Designing a nanobody against a BrnT family toxin

The target is a bacterial BrnT family toxin: MQVEFDPAKDVRNIARHGVSWHSAAQFDWSSALEREDDRYDYGHRRFVALGLIAERVHVLVFTPGSHDGAVRVISLRRAEPHEARFYLGQI

The starting nanobody, numbered sequentially along its chain, is: QVQLQESGGGLVQAGGSLRLSCAASGRTDSINIMGWFRQAPGKEREFVTAIRFIPDVANYADSVKGRFTISRDNAKNTAYLQMNSLKPEDTAVYYCAGGGAGRRYREEDFDYWGQGTQVTVSS

Computed backbone of the complex, before any changes:
């Protein structure tokens, strides 16, 4: 899977949340719960996924990347406890 | 509405290869996942493989890893299943399946189904 992101935003995210957006490449899509986010007109398709990276639940917000099938990371963080409980109750 | 049509099934000797196609038509913008399930006589339908369009990620059942390869052609809204090193236990009706933004790879997680194509592998 090809993962794209703004390196400057990744640096800020690492400093703030301790999560590198490079780790989106390890996201487990086989057990992910995902939906399209169409609440607003973002100018492009936007998706939110709950899934595992290294056995921890994460929230990944992404959009289609510049190449077919690529993912551009909008946000990646560890799930809050209520999000993790929701995910675990669905699988 | 989405229509799925499989093709490419048939009879093949063990060790042989087949390539299945699944063409999607209609409201194909509602599809983010396409894949195959199969059903052998007297057994339940089982997951074989699926590919997501965004991200471009494929998953395989353990029983077919290394032998089967799924791919897609976005311009044609078509998924392909290359089946190599076929075994008699691969004999089944293969159903194309499609769905929106993905969940687990269970039957109930797919919204659209083809009518099936028979694959028979003789020993």
């Amino acid at each position: 899977m090809q993962v794209e992101f703004d390196p400057a935003k990744d640096v800020r995210n690492i400093a703030r949340h301790g999560v590198s957006w490079h780790s989106a490449a390890q996201f487990d899509w086989s057990s992910a719960l995902e939906r399209e986010d169409d609440r607003y007109d973002y100018g492009h398709r936007r998706f939110v996924a709950l899934g595992l990276i290294a056995e921890r639940v994460h929230v990944l917000v992404f959009t289609p990347g510049s190449h077919d099938g690529a993912v551009r990371v909008i946000s990646l963080r560890r799930a809050e406890p209520h999000e993790a409980r929701f995910y675990l109750g669905q699988i | 509405q989405v229509q799925l049509q499989e093709s490419g099934g048939g009879l093949v000797q063990a060790g042989g290869s087949l390539r299945l196609s699944c063409a999607a038509s209609g409201r194909t913008d509602s599809i983010n996942i396409m894949g195959w399930f199969r059903q052998a006589p007297g057994k339940e339908r089982e997951f074989v493989t699926a590919i997501r369009f965004i991200p471009d990620v494929a998953n395989y059942a353990d029983s077919v890893k290394g032998r089967f390869t799924i791919s897609r052609d976005n311009a044609k809204n078509t998924a392909y299943l290359q089946m190599n090193s076929l075994k008699p236990e691969d004999t089944a009706v293969y159903y194309c399946a499609g769905g929106g933004a993905g969940r687990r790879y269970r039957e109930e997680d797919f919204d659209y189904w083809g009518q099936g194509t028979q694959v028979t592998v003789s020993s």

All structures and changes in binding described here come from computer evaluation of predicted complexes, not from measurement.

1. What happens when the binder's CDR1 takes N to H at position 32 and I to P at position 33? The mutant underperforms the starting template in silico. Neither sequence has a dependable placement on the toxin, so contacts cannot explain the decline. Both replacements are dropped.

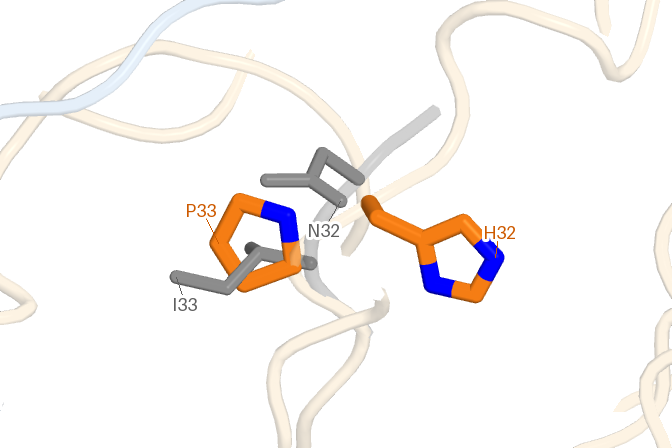
N to H at position 32 and I to P at position 33, with no target residue near enough to draw (in close-ups, old side chains are gray, new ones orange and target residues blue). These views use one predicted model apiece and draw its polar contacts as dashes; the description keeps to bonds found in a majority of the models.

2. How does CDR2 respond to R to E at position 52 and I to L at position 54? Predicted binding is reduced, and the template stays. One replacement reverses a charge and the other moves a branch point, but without a reliable binding mode neither can be linked to a target residue.

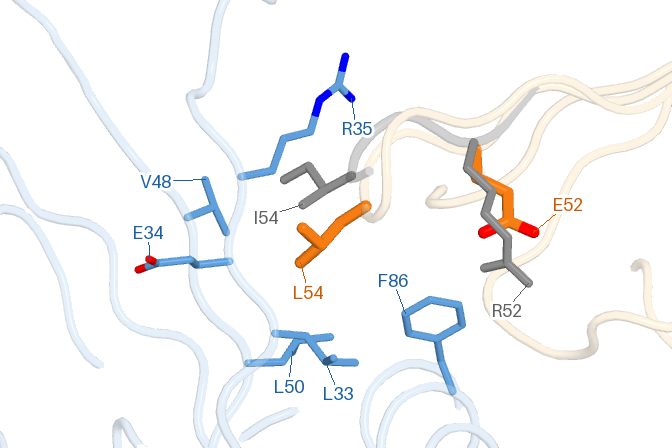
R to E at position 52 and I to L at position 54, shown with target L33, E34 and R35.

3. What follows from N to P at position 59 in CDR2 and R to K at position 104 in CDR3? The pair is predicted to weaken binding and is set aside. Docking is uncertain before and after, leaving the cause open.

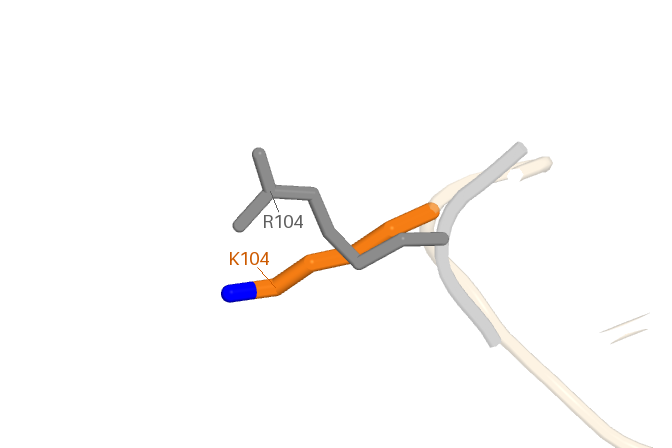
R to K at position 104, with no target residue within drawing range.

4. What is the effect of G to S at position 100 and G to L at position 102? Predicted binding is essentially unchanged. Replacing glycines should restrict CDR3, yet no clear binding mode emerges, and the template is retained.

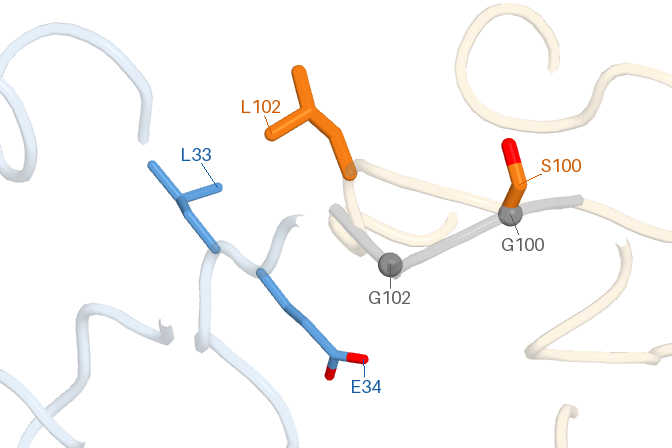
G to S at position 100 and G to L at position 102, shown with target L33 and E34.

5. How does a mutant fare with D to V at position 29, I to L at position 54 and Y to W at position 105? It performs about as well as the template in silico. These replacements, spread across the CDRs, leave its position on the toxin unresolved and are not kept.

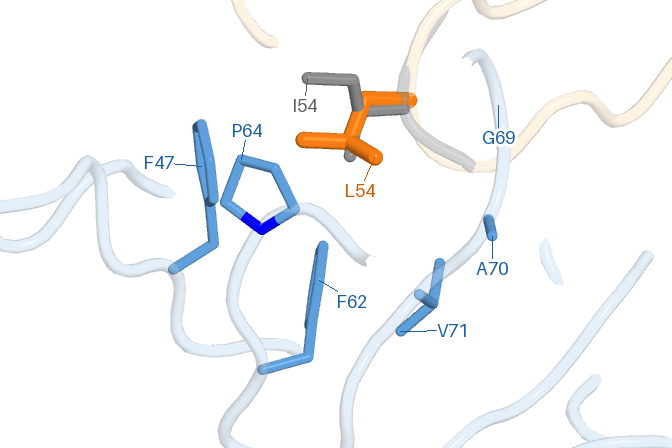
I to L at position 54, shown with target F47, F62, P64 and V71.

6. What comes of P to V at position 55 and A to M at position 101? Predicted binding is improved, and this mutant becomes the template. The nanobody now has a defined placement, with its V55 nestled against target M1, W29, F62 and V71, and its M101 lying along target E34 and R35. Valine plausibly suits that hydrophobic patch, while methionine can reach the carbon stems of charged side chains. Because they arrive together, neither earns the credit alone.

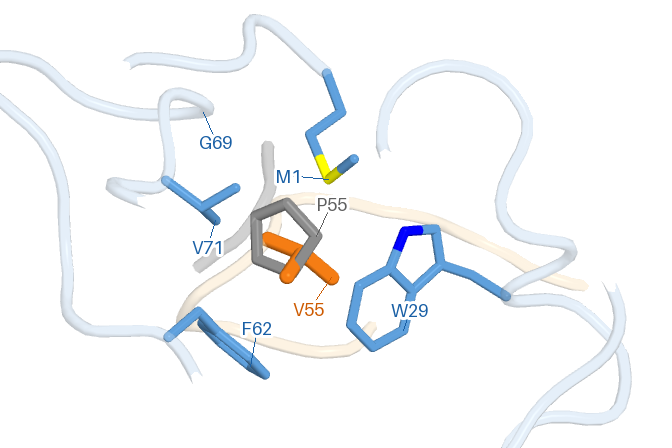
P to V at position 55, shown with target M1, W29, F62 and V71.

7. What do R to N at position 52 and G to L at position 102 do? They are predicted to weaken binding and are discarded. In the template, binder R52 forms a salt bridge with target E34, rests on target W29 and hydrogen bonds to the backbone of target W29 and A32. Binder G102 pairs with target E34, backbone to backbone. The mutant loses its defined placement, perhaps because asparagine lacks arginine's reach and charge, though leucine may contribute.

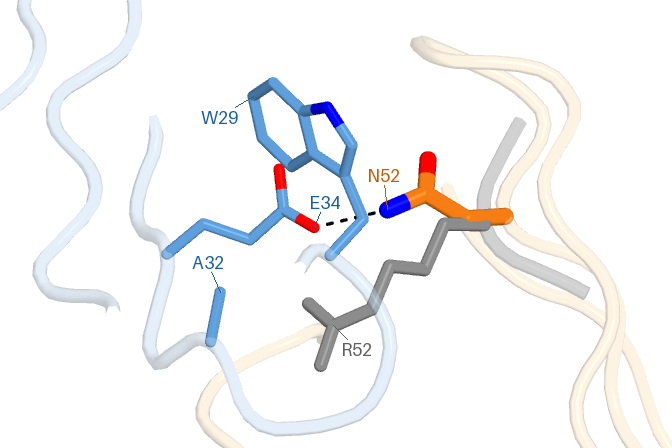
R to N at position 52, shown with target W29, A32 and E34.

8. How do I to L at position 54 and Y to G at position 105 compare with the template? The mutant underperforms in silico and is not adopted. Binder I54 fits against target F47, F62 and P64, and binder Y105 against target S30, but the mutant no longer docks reliably. A reshaped hydrophobic side chain, a missing ring or a looser CDR3 could each be responsible.

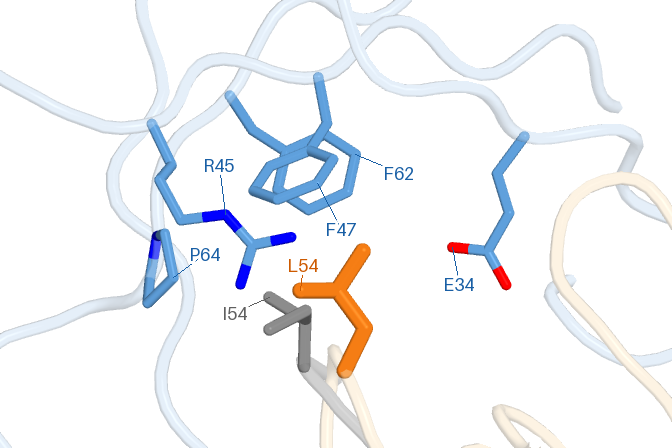
I to L at position 54, shown with target F47, F62 and P64.

9. What results from G to I at position 102 and R to Y at position 104? This mutant outperforms the template in silico and succeeds it. Binder I102 preserves the backbone hydrogen bond to target E34 and adds close contact with that residue. Binder Y104 still touches target I91 but lacks arginine's hydrogen bonds to the backbone of target Q90 and I91. Elsewhere, the binder's D29 backbone bonds to target R45 and its Y105 to the target S30 backbone, while its V55 leaves target F62. A snugger fit at E34 may help, though no replacement is tested alone.

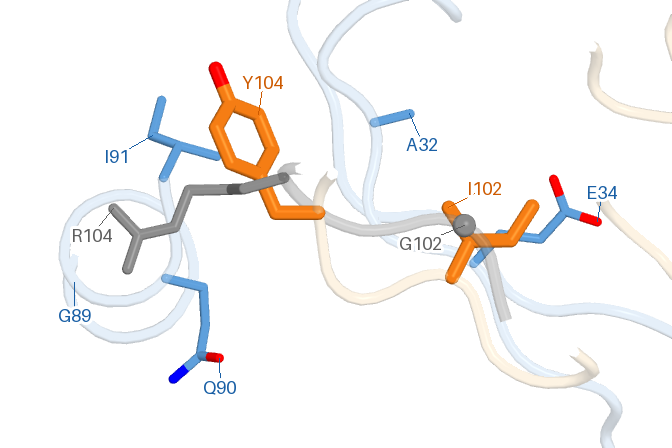
G to I at position 102 and R to Y at position 104, shown with target E34, Q90 and I91.

10. Where do I to Y at position 102 and Y to F at position 105 lead? Predicted binding is reduced, so the template stands. Binder Y102 only grazes target A32 and E34, and the backbone bond is gone. Binder F105, lacking tyrosine's hydroxyl, loses both the hydrogen bond and the close contact with target S30. New contacts from binder N32 to target F47, and from binder R103 to target L33 and Q90, apparently do not compensate.

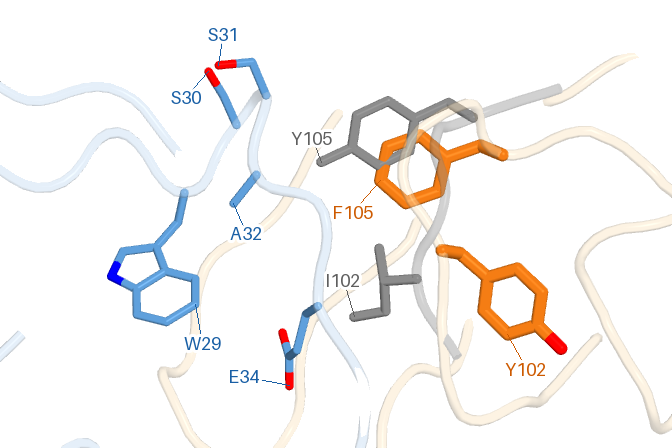
I to Y at position 102 and Y to F at position 105, shown with target S30, A32 and E34.

11. What about R to K at position 52 with I to Q at position 102? The combination is predicted to weaken binding and is left behind. Binder K52 keeps the salt bridge and backbone bonds but rests on target E34 instead of W29 and A32. Binder Q102 loses its hold on target E34 and merely brushes A32 and L33. Binder V55 regains target F62, but binder D29 and N32 release target R45, and binder I54 leaves target P64. Conserving the positive charge is evidently not enough in this pairing.

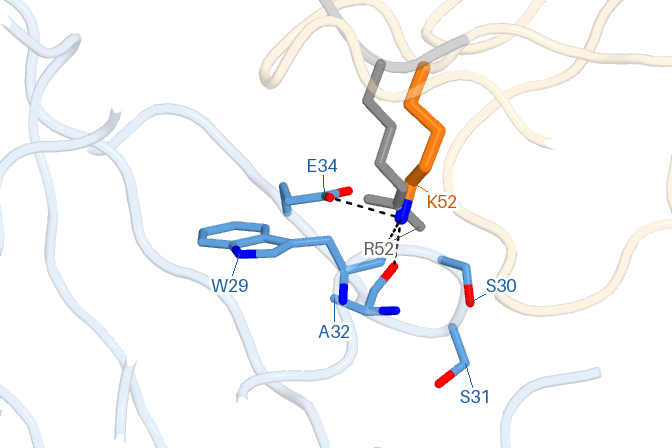
R to K at position 52, shown with target W29, A32 and E34.

12. What is the outcome of D to V at position 29, G to P at position 100 and Y to R at position 104? Predicted binding is improved, and all three enter the template. The restored binder R104 hydrogen bonds to the target S31 backbone and lies against target Q90 as well as I91. Binder V29 gives up the backbone bond to target R45, and neither it nor binder P100 makes lasting contact, although proline may stiffen CDR3. Binder V55 recovers target F62. At target D68, a salt bridge from framework R72 replaces a hydrogen bond from binder N74, while binder D56 brings a like charge close. The gain cannot be assigned to one replacement.

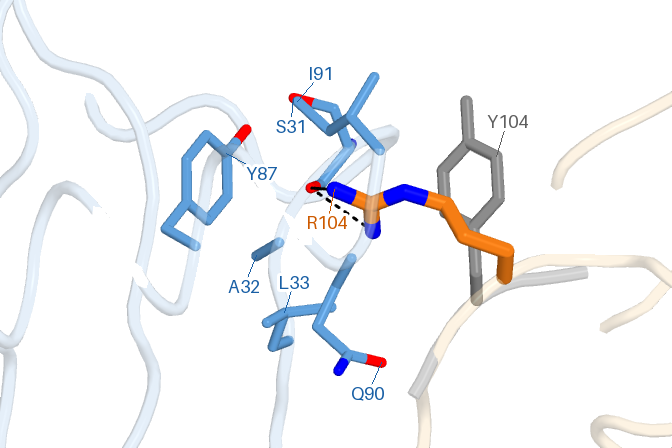
Y to R at position 104, shown with target S31, Q90 and I91.

13. How does the design take N to E at position 32 and R to N at position 104? It underperforms the template by a wide margin in silico, and both are rejected. Binder N32 had hydrogen bonded to target R45, and binder R104 had spanned target S31, Q90 and I91; now no dependable placement remains. Glutamate might seem a natural partner for R45, but any benefit goes unseen alongside an asparagine that is probably too short for that span.

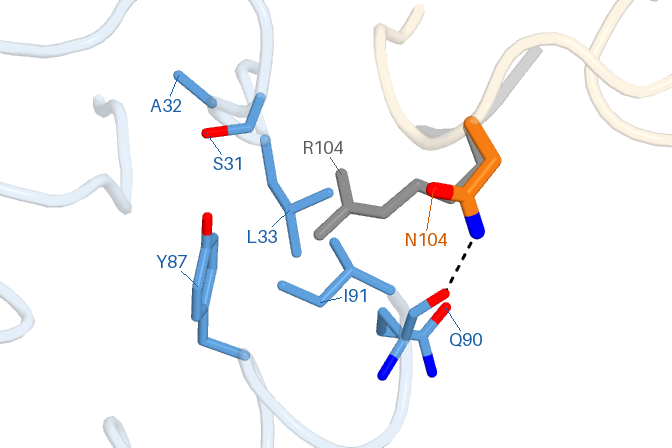
R to N at position 104, shown with target S31, Q90 and I91.

14. What changes with I to D at position 102 and Y to L at position 105? Predicted binding is sharply reduced, and the template holds. Binder D102 keeps the backbone bond to target E34 but loses the close fit, and its negative charge may be unwelcome there. Binder L105 cannot supply the hydrogen bond to target S30. Binder M101 moves from target R35 to E34, gaining a backbone bond, while binder N32 and I54 lose target R45 and P64, respectively.

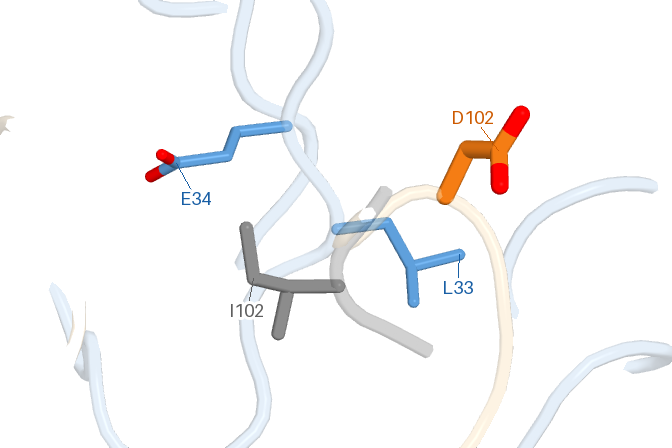
I to D at position 102, shown with target L33 and E34.

15. What do I to N at position 102 and R to F at position 104 bring? They are predicted to weaken binding greatly and are not carried forward. Binder N102 leaves target E34 and only skims A32 and L33. Binder F104 touches target Q90 but loses I91 and the bond to S31. The nanobody shifts, its I54 meeting target E34 and R35 while losing P64, and its N32 releasing target R45. This suggests that these CDR3 positions help align the other loops.

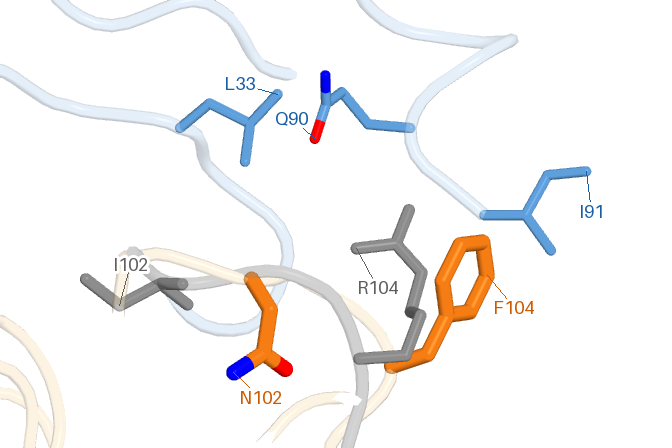
I to N at position 102 and R to F at position 104, shown with target L33, Q90 and I91.

16. How does a mutant perform with N to H at position 32, R to Y at position 104 and Y to W at position 105? In silico it underperforms heavily, leaving the template in place. Binder H32 trades the hydrogen bond to target R45 for glancing contacts, and binder W105 no longer bonds to target S30. Binder Y104 bonds to the target I91 backbone but gives up S31 and Q90, while binder R103 gains target L33. Since an earlier template accommodates Y104, the lost bonds at positions 32 and 105 are plausible contributors.

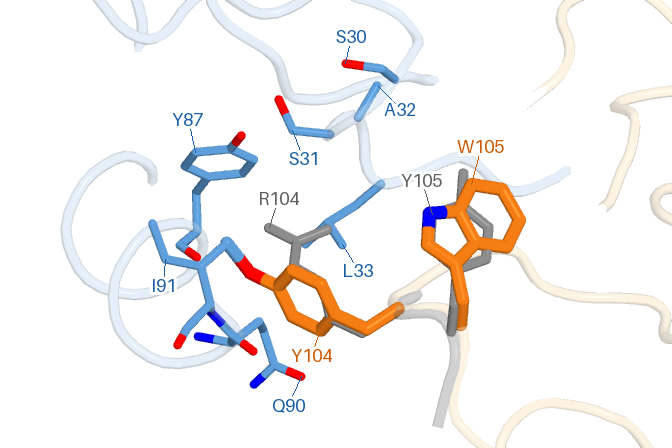
R to Y at position 104 and Y to W at position 105, shown with target S30, S31, Q90 and I91.

The best design overall is mutant 12, which carries V29, V55, P100, M101 and I102. It far outperforms the start in silico, although its interface is predicted with only moderate confidence. Its sequence is: QVQLQESGGGLVQAGGSLRLSCAASGRTVSINIMGWFRQAPGKEREFVTAIRFIVDVANYADSVKGRFTISRDNAKNTAYLQMNSLKPEDTAVYYCAGGPMIRRYREEDFDYWGQGTQVTVSS

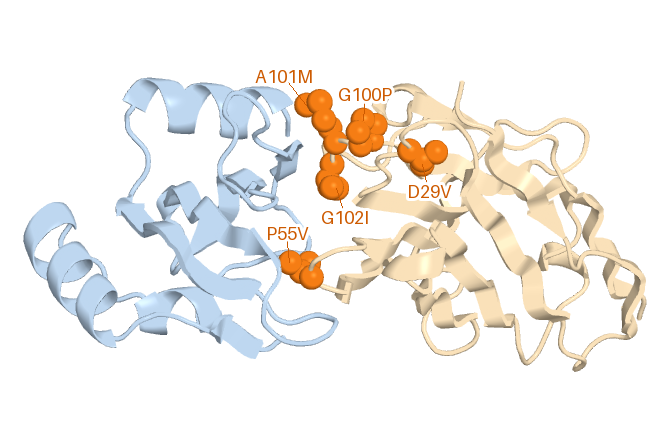
The final complex, with the target pale blue, the binder pale orange and side chains that differ from the start as orange spheres.

For this target, the predictions favor a hydrophobic CDR2 tip, with binder I54, V55 and V57 covering target W29, F47, F62, P64 and V71. Beside it they favor a long, positive R52 that pairs with target E34 and bonds to the nearby backbone. In CDR3 they favor nonpolar M101 and I102 along target R35 and E34, with the backbone bond at position 102 intact, and a far-reaching R104 extending to target S31, Q90 and I91. Polar binder residues complete the interface: N32 bonds to target R45, N59 and Y105 to the target S30 backbone, and R72 pairs with target D68.

The predictions disfavor mutants that replace binder R52, N32 or Y105 once the nanobody is docked, put a polar, acidic or aromatic side chain at position 102, or put asparagine or phenylalanine at position 104. Every replacement comes with at least one other, so these preferences remain inferences from combinations.